# Reshaping a Nanobody Against the AlpA Family Phage Regulatory Protein

The target is an AlpA family phage regulatory protein from Burkholderiales. No laboratory binding data stand behind what follows; structures and outcomes alike are computed predictions. Residues are numbered sequentially along each chain.

Target: MLDLKDALLRIDVVKQATGLSRATIYRRMKTNDFPAPCRLSARCSRWPAESIRNWIQAQRSLAESV

Starting nanobody: QVKLEESGGGSVQTGGSLRLTCAASGRTIEYFNVGWFRQAPGKEREFVSGIRWDGRPYGYADSVKGRFTISRDNAKNTVDLQMNSLKPEDTAIYYCAASVGGYYPRRPEEYKYWGQGTQVTVSS

Backbone model:
């Protein structure tokens, strides 16, 4: 099994995993409603896969309220 | 909605200890970053310490470093703040708060869900 839990995801992968547009992702980051990326360089931002997975689980938990 | 409730506040003398507990209800807190804030009379709410969803503590304020310890227990759905060697300047209302975003959120506006607060009073 590939060690995908440590992967640093490009925006295109983050879009597919979350179903959000690029614009929505960045807007949510400004309001602290989305995980912050790791910056590899000034022009290169990546999201840790586990941060995205955790965020998805948080959204599911909120949606499944009693 | 994540409902948060603080407990464990009260009055102690200088040098004493208190353990604050932030209990979540209605939802598991395990996917959230949790922070403790405090607000003394006439002052702005200040960040005390946080703990990430992955269990990693962060951001102890210099004034509490070495004296306070944050921890989480996802099985009990709680986050605790152990406060040792208390000083009169620790007197404040203590709030817990939860956030899904950010890497190490430290500002109040980065937190969406808040408890009502618990009073801590440290006498001379």
């Amino acid at each position: 099994m590939l060690d995908l839990k440590d992967a640093l995801l490009r925006i295109d992968v983050v879009k597919q995993a979350t179903g959000l547009s690029r614009a929505t992702i960045y807007r949510r980051m400004k309001t602290n409603d989305f995980p912050a990326p790791c910056r590899l360089s000034a022009r290169c931002s990546r999201w840790p896969a586990e941060s995205i997975r955790n965020w998805i689980q948080a959204q599911r938990s909120l949606a499944e309220s009693v | 909605q994540v409902k948060l409730e603080e407990s464990g506040g009260g009055s102690v003398q200088t040098g004493g200890s208190l353990r604050l507990t932030c209990a979540a209800s209605g939802r598991t807190i395990e996917y959230f970053n949790v922070g403790w804030f405090r607000q003394a009379p006439g002052k702005e709410r200040e960040f005390v310490s946080g703990i990430r969803w992955d269990g990693r503590p962060y951001g102890y304020a210099d004034s509490v470093k070495g004296r306070f310890t944050i921890s989480r227990d996802n099985a009990k759905n709680t986050v605790d703040l152990q406060m040792n060697s208390l000083k009169p300047e620790d007197t404040a209302i203590y709030y817990c708060a939860a956030s899904v975003g950010g890497y190490y959120p430290r500002r109040p506006e980065e937190y969406k869900y808040w408890g009502q607060g618990t009073q801590v009073t440290v006498s001379s």

## 1. Tryptophan 53 to glutamine, glycine 101 to arginine

Can a polar side chain replace a large aromatic one in the second binding loop while the third loop takes on a positive charge? In the starting nanobody, Trp53 rests against the target's Glu50, Ser51 and Asn54. Gly101 makes only slight contact with the target's Asn32, Phe34 and Pro35.

Predicted affinity falls sharply, and the starting design remains the current lead. The model finds no trustworthy placement for the mutant, so there are no new contacts to read. Glutamine offers less surface than tryptophan, and arginine is far bulkier than glycine; either could be responsible, and this pair can't separate them.

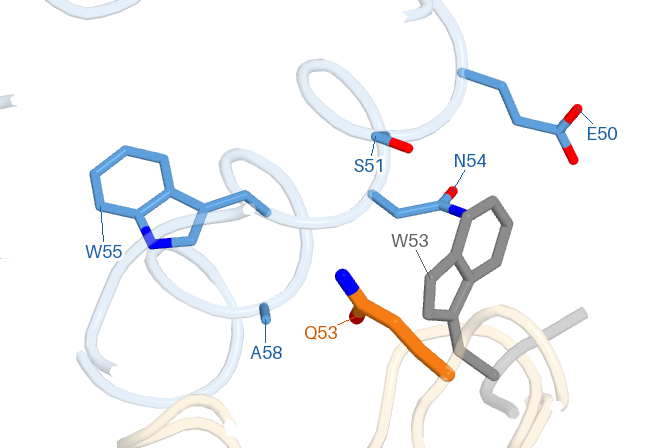
Tryptophan 53 to glutamine, with the old side chain in gray, the new one in orange, and target residues including Glu50, Ser51 and Asn54 in blue. Each close-up shows one of several predicted models, with close polar atoms joined by dashes; a bond that most other predictions lack is treated as absent in the text.

## 2. Glutamate 30 to histidine, tryptophan 53 to serine

What if position 53 becomes smaller still, while a neighbor in the first loop loses its negative charge? Glu30 just grazes the target's Asn54, the same residue that Trp53 leans on along with Glu50 and Ser51.

Computed binding goes down by a large margin, so the lead is unchanged. Again the pose can't be trusted in detail. Serine is too small to cover the surface that tryptophan covers, which may explain much of the drop, though the histidine mutation could contribute.

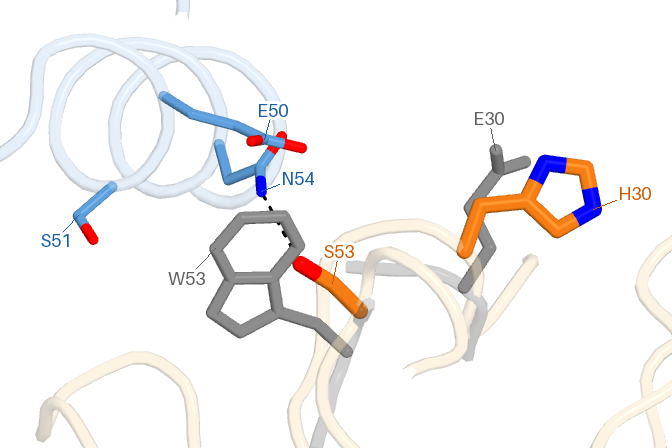
Glutamate 30 to histidine and tryptophan 53 to serine, near the target's Glu50, Ser51 and Asn54.

## 3. Tyrosine 103 to aspartate, tyrosine 104 to glutamate

Do two neighboring tyrosines in the third loop serve better as acids? Tyr103 only brushes the target's Ala36 and Cys38, and Tyr104 has no steady contact with the target.

Predicted affinity rises, and this mutant becomes the current lead. The contacts say little about why: Asp103 still brushes Ala36, and Glu104 has no steady partner. One possible reason is charge, since the target carries more lysines and arginines than acids. The pair shares the credit for now.

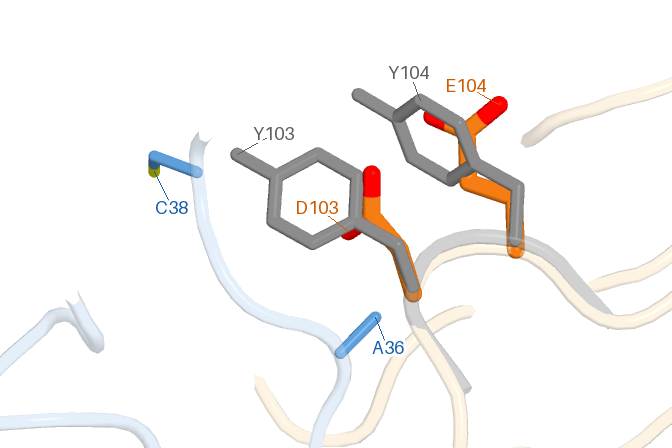
Tyrosine 103 to aspartate and tyrosine 104 to glutamate, near the target's Ala36 and Cys38.

## 4. Aspartate 103 to tyrosine

Does position 103 matter by itself? This mutation restores the original tyrosine there and keeps Glu104. In the lead, Asp103 lightly touches the target's Ala36.

Computed binding goes down, and Asp103 stays. Tyr103 touches the same alanine just as lightly, so contacts don't explain the loss. The comparison does suggest that aspartate contributes to the previous gain, perhaps through its charge.

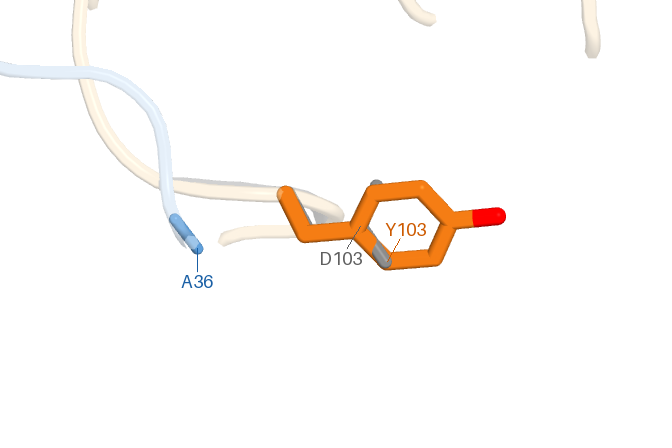
Aspartate 103 to tyrosine, near the target's Ala36.

## 5. Glycine 101 to aspartate

Is there room for a small acid in the middle of the third loop? Gly101 has no side chain, and it skims the target's Asn32, Asp33, Phe34 and Pro35.

Predicted affinity falls a long way, and the lead keeps its glycine. No reliable pose emerges for the mutant. Aspartate adds both bulk and a negative charge close to the target's own Asp33, so crowding, repulsion or both may be at work.

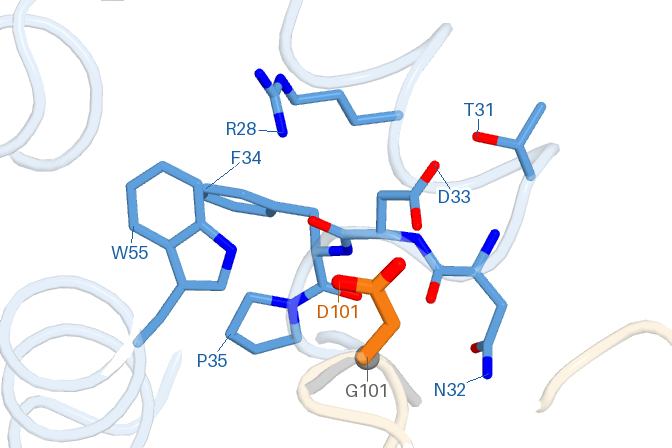
Glycine 101 to aspartate, with the mutant laid onto the earlier design's pose, near the target's Asn32, Asp33, Phe34 and Pro35.

## 6. Tyrosine 31 to lysine, valine 100 to leucine

Can the first loop trade an aromatic ring for a charge while the third loop gains a slightly larger greasy side chain? Tyr31 sits against the target's Asn54, Gln57 and Ala58, and its backbone hydrogen-bonds to Asn54. Val100 rests against the target's Asp33.

The answer is a steep drop in computed binding, and neither mutation is kept. The model doesn't settle on a dependable pose. Lysine lacks the aromatic surface of tyrosine, a plausible cause, but leucine changes at the same time.

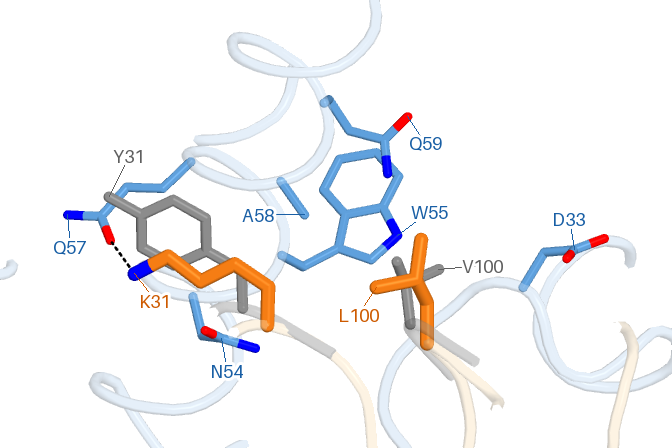
Tyrosine 31 to lysine and valine 100 to leucine, near target residues including Asp33, Asn54, Gln57 and Ala58.

## 7. Valine 100 to leucine

How does the leucine fare alone? The valine it replaces lies against the target's Asp33.

Predicted affinity falls, though less severely than for the pair, and Val100 stays in the lead. Leu100 keeps Asp33 and also reaches the target's Ala58. Elsewhere, Arg27 exchanges its contacts with the target's Ser65 for a hydrogen bond to the backbone of Ala58, Gly101 gains a backbone hydrogen bond with Asn32, and Phe32 lets go of the target's Leu62. The larger side chain may win local contact at the expense of the first loop's fit.

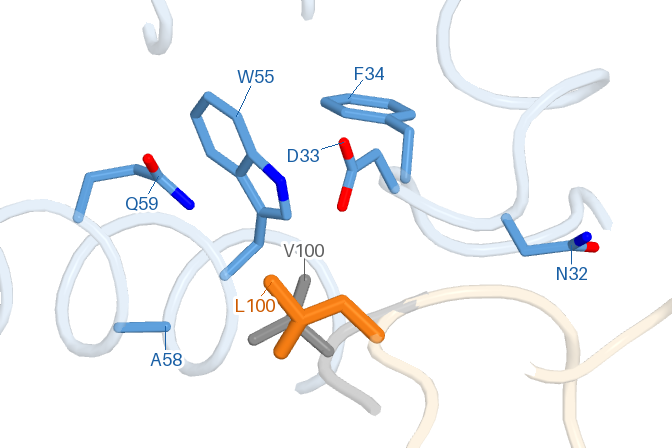
Valine 100 to leucine, near target residues including Asp33 and Ala58.

## 8. Tyrosine 31 to methionine, serine 99 to lysine

Would a flexible, greasy side chain do at position 31, with a long charged one at 99? Tyr31 covers the target's Asn54, Gln57 and Ala58, while Ser99 hydrogen-bonds to the target's Asn32.

Computed binding drops heavily, leaving the lead as it is. With no trustworthy pose, the new contacts are unknown. Methionine loses the aromatic ring and lysine brings a charge where a small polar group sat; the result can't be assigned to one of them.

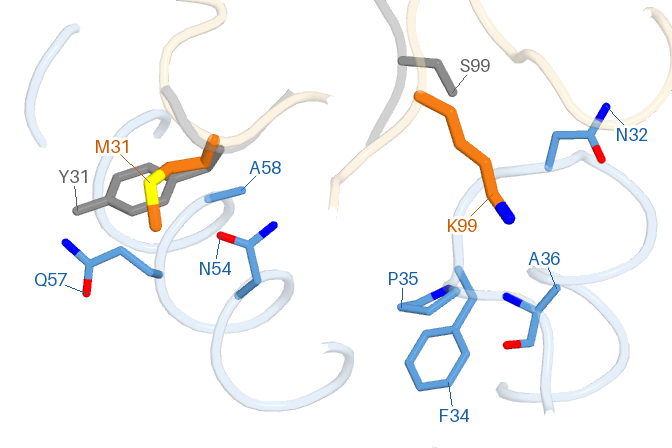
Tyrosine 31 to methionine and serine 99 to lysine, near target residues including Asn32, Asn54, Gln57 and Ala58.

## 9. Glycine 101 to lysine

If an acid is a poor match near the target's Asp33, does a base do better? Gly101 still only skims Asn32, Asp33, Phe34 and Pro35 of the target.

It does not: predicted affinity falls sharply, and the glycine remains. The mutant's pose is again unreliable. Since aspartate and lysine carry opposite charges and both fail in the model, the added bulk looks like the more likely shared problem.

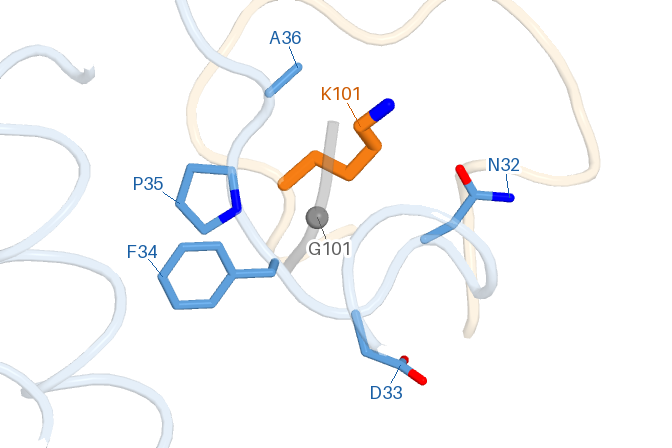
Glycine 101 to lysine, near the target's Asn32, Asp33, Phe34 and Pro35.

## 10. Phenylalanine 32 to arginine, glutamate 110 to isoleucine

What happens when a greasy position turns charged and a charged one turns greasy? Phe32 nestles against the target's Leu62. Glu110 sits against the target's Asn32, with a backbone hydrogen bond to it.

Computed binding goes far down, and both original residues stay. No pose is dependable enough to interpret. Charged arginine is a poor replacement for phenylalanine beside a leucine, and isoleucine offers nothing polar to an asparagine, so either mutation may be to blame.

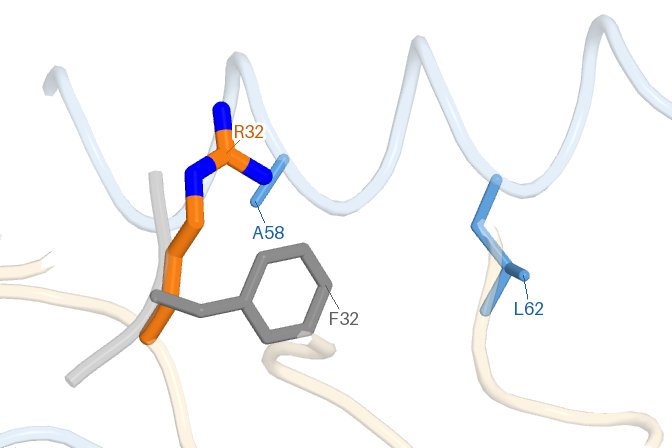
Phenylalanine 32 to arginine, near the target's Ala58 and Leu62.

## 11. Glycine 101 to serine

Is even a very small side chain acceptable at 101? The glycine has its usual light contact with the target's Asn32, Asp33, Phe34 and Pro35.

Predicted affinity falls, but not as far as with aspartate or lysine, and the lead holds. Ser101 does settle against Asn32, and Asp103 moves closer to Ala36. In exchange, Ser99 loses its hydrogen bond to Asn32, Val100 leaves Asp33, and Arg27 leaves Ser65. Even this little bulk seems to disturb the loop's arrangement.

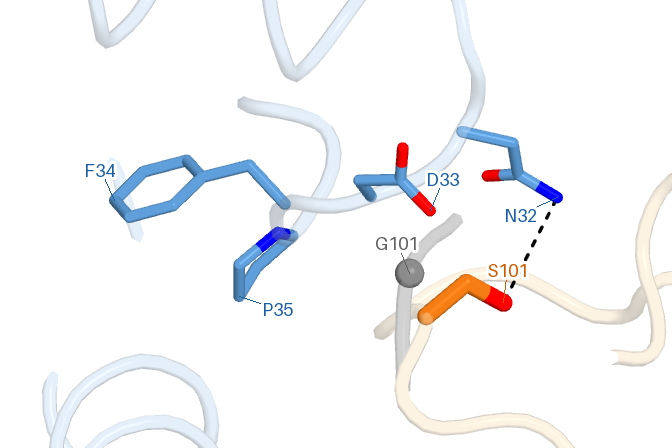
Glycine 101 to serine, near the target's Asn32, Asp33, Phe34 and Pro35.

## 12. Tyrosine 31 to lysine

Does lysine at 31 work when Val100 is left alone? Tyr31 contacts the target's Asn54, Gln57 and Ala58, with its backbone bonded to Asn54.

Computed binding again goes down by a wide margin, so Tyr31 stays. The pose is not reliable, but the lysine is now shown to be damaging by itself. A charged, non-aromatic chain is probably a poor cover for this patch.

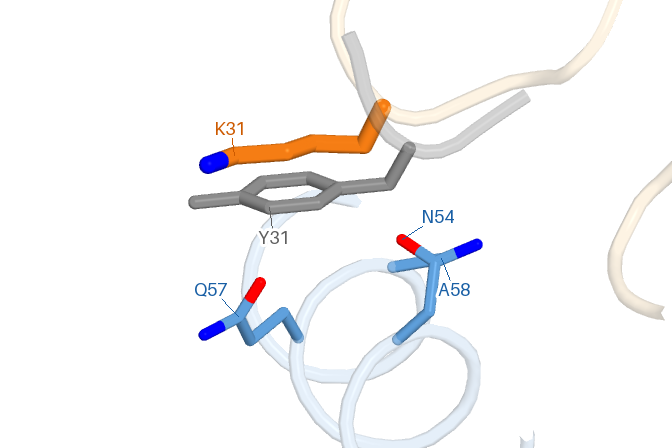
Tyrosine 31 to lysine, near the target's Asn54, Gln57 and Ala58.

## 13. Tyrosine 31 to tryptophan

Would a larger aromatic ring serve position 31? It would replace a tyrosine that touches the target's Asn54, Gln57 and Ala58.

Predicted affinity falls, less drastically than with lysine, and the mutation is dropped. Trp31 preserves every listed contact, including the backbone hydrogen bond to Asn54, so contacts don't account for the loss. Its extra size may fit less comfortably.

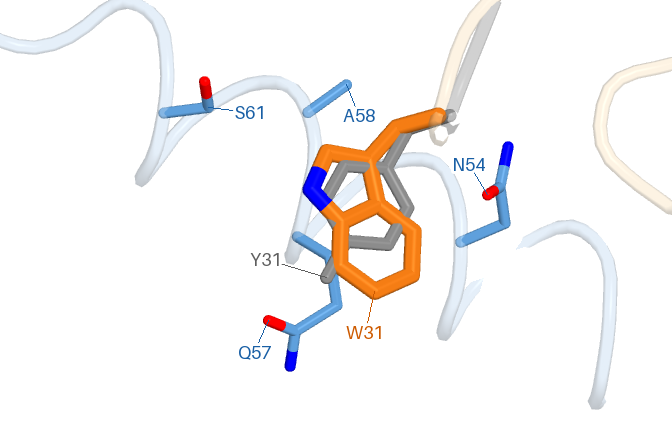
Tyrosine 31 to tryptophan, near target residues including Asn54, Gln57 and Ala58.

## 14. Serine 99 to tyrosine

Can a large aromatic side chain improve on a small one at position 99? Ser99 holds a hydrogen bond to the target's Asn32.

Predicted affinity rises, and the mutant becomes the current lead. Tyr99 lies against Asn32 instead of hydrogen-bonding to it. Around it, Gly101 gains a backbone hydrogen bond with Asn32, and Asp103 both contacts that residue and bonds to it through its backbone. Glu110 gives up its backbone bond there, and Arg27 leaves Ser65. Tyrosine's broader surface may help gather the third loop around Asn32.

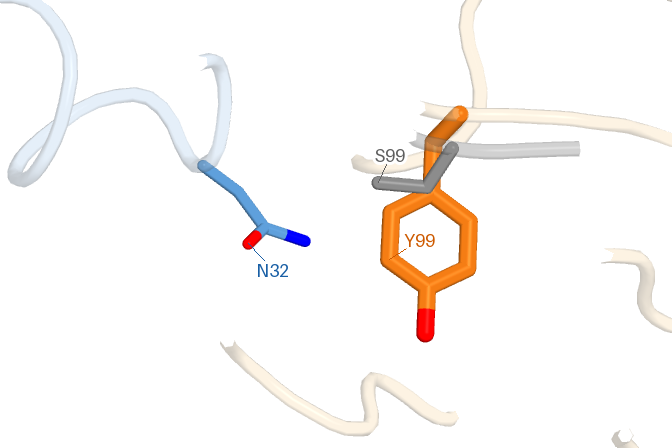
Serine 99 to tyrosine, near the target's Asn32.

## 15. Tyrosine 31 to methionine

With Tyr99 in place, is methionine tolerable at 31? The resident tyrosine still covers the target's Asn54, Gln57 and Ala58.

Computed binding falls steeply, and the lead stands. Met31 keeps all those contacts and the backbone bond to Asn54, but Phe32 loses Ala58 and Asp103 loses its contact with Asn32. These losses seem modest for so large a drop; the missing aromatic ring may matter more than the contacts reveal.

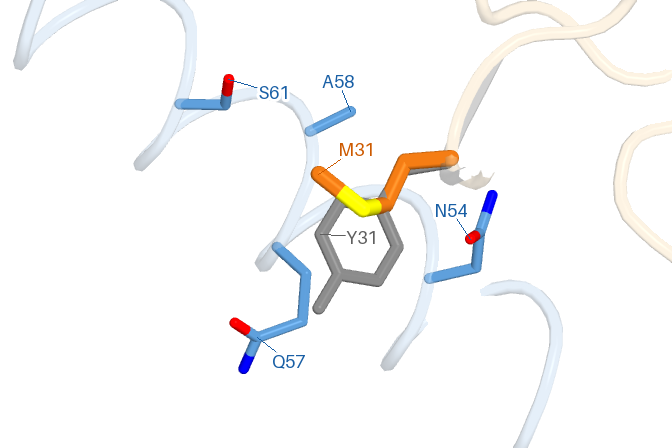
Tyrosine 31 to methionine, near target residues including Asn54, Gln57 and Ala58.

## 16. Glutamate 110 to asparagine

Does position 110 need its negative charge? In the lead, Glu110 only grazes the target's Asn32.

Computed binding goes up, and the asparagine is carried forward. Asn110 sits more firmly against Asn32, and Gly102 gains a backbone hydrogen bond with that residue. Arg52 now hydrogen-bonds to the target's Ser51, while Val100 shifts from Asp33 to Ala58. Tyr99 loses its contact with Asn32, and Phe32 its contact with Ala58. A neutral polar side chain may simply suit a neutral polar neighbor better.

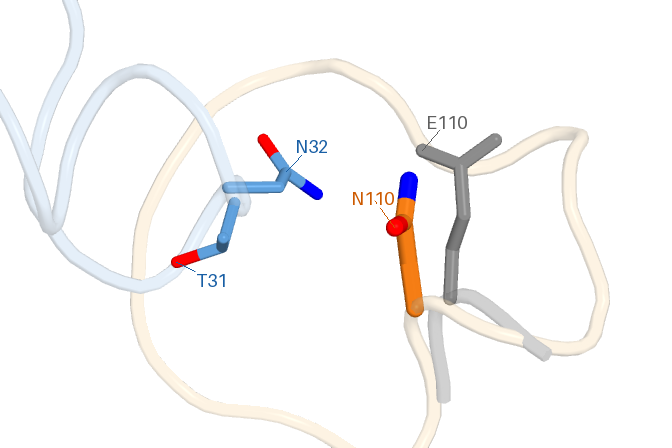
Glutamate 110 to asparagine, near the target's Thr31 and Asn32.

## The overall best design

The last mutant is the best of all, with predicted affinity far above the starting nanobody's. It carries Tyr99, Asp103, Glu104 and Asn110, and its modelled interface deserves moderate confidence.

Final nanobody: QVKLEESGGGSVQTGGSLRLTCAASGRTIEYFNVGWFRQAPGKEREFVSGIRWDGRPYGYADSVKGRFTISRDNAKNTVDLQMNSLKPEDTAIYYCAAYVGGDEPRRPENYKYWGQGTQVTVSS

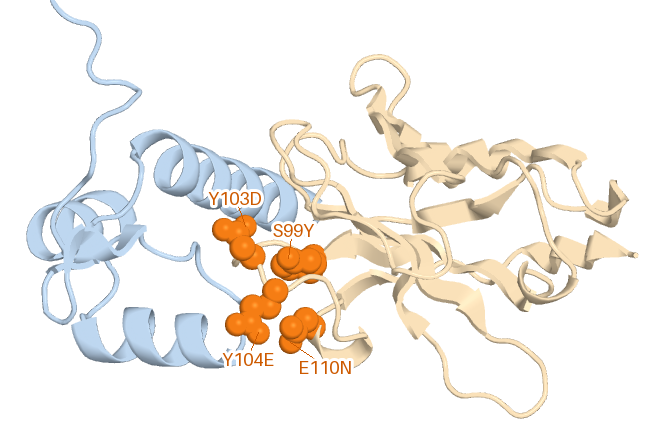
The whole final complex, with the target in pale blue, the nanobody in pale orange, and the side chains that differ from the start as orange spheres.

## What this target wants from a binder

The predictions favor an aromatic first loop. Tyr31 covers the target's Asn54, Gln57 and Ala58, and lysine, methionine and tryptophan all do worse there, tryptophan least badly. Phe32 meets Leu62, where a greasy side chain makes sense, although arginine was tried only alongside another mutation. In the second loop, Trp53 appears valuable against Glu50, Ser51 and Asn54, with the same caution: both replacements came in pairs.

The third loop gathers around the target's Asn32. Glycine is favored at 101, where even serine costs predicted affinity and larger charged side chains cost more. Valine suits 100 better than leucine. Tyrosine is favored at 99, asparagine over glutamate at 110, and aspartate over tyrosine at 103. Glu104 arrived with Asp103 and was never tested alone, though in the final model it contacts Asn32.

Arg27, near the target's tail end, and Lys112, which forms a salt bridge with the target's Asp33, were never varied, so their importance is open. The main things to avoid are bulk at 101 and the loss of the aromatic ring at 31. Keeping a contact is no guarantee either: at position 31, methionine and tryptophan retain the tyrosine's contacts and are still predicted to bind less well.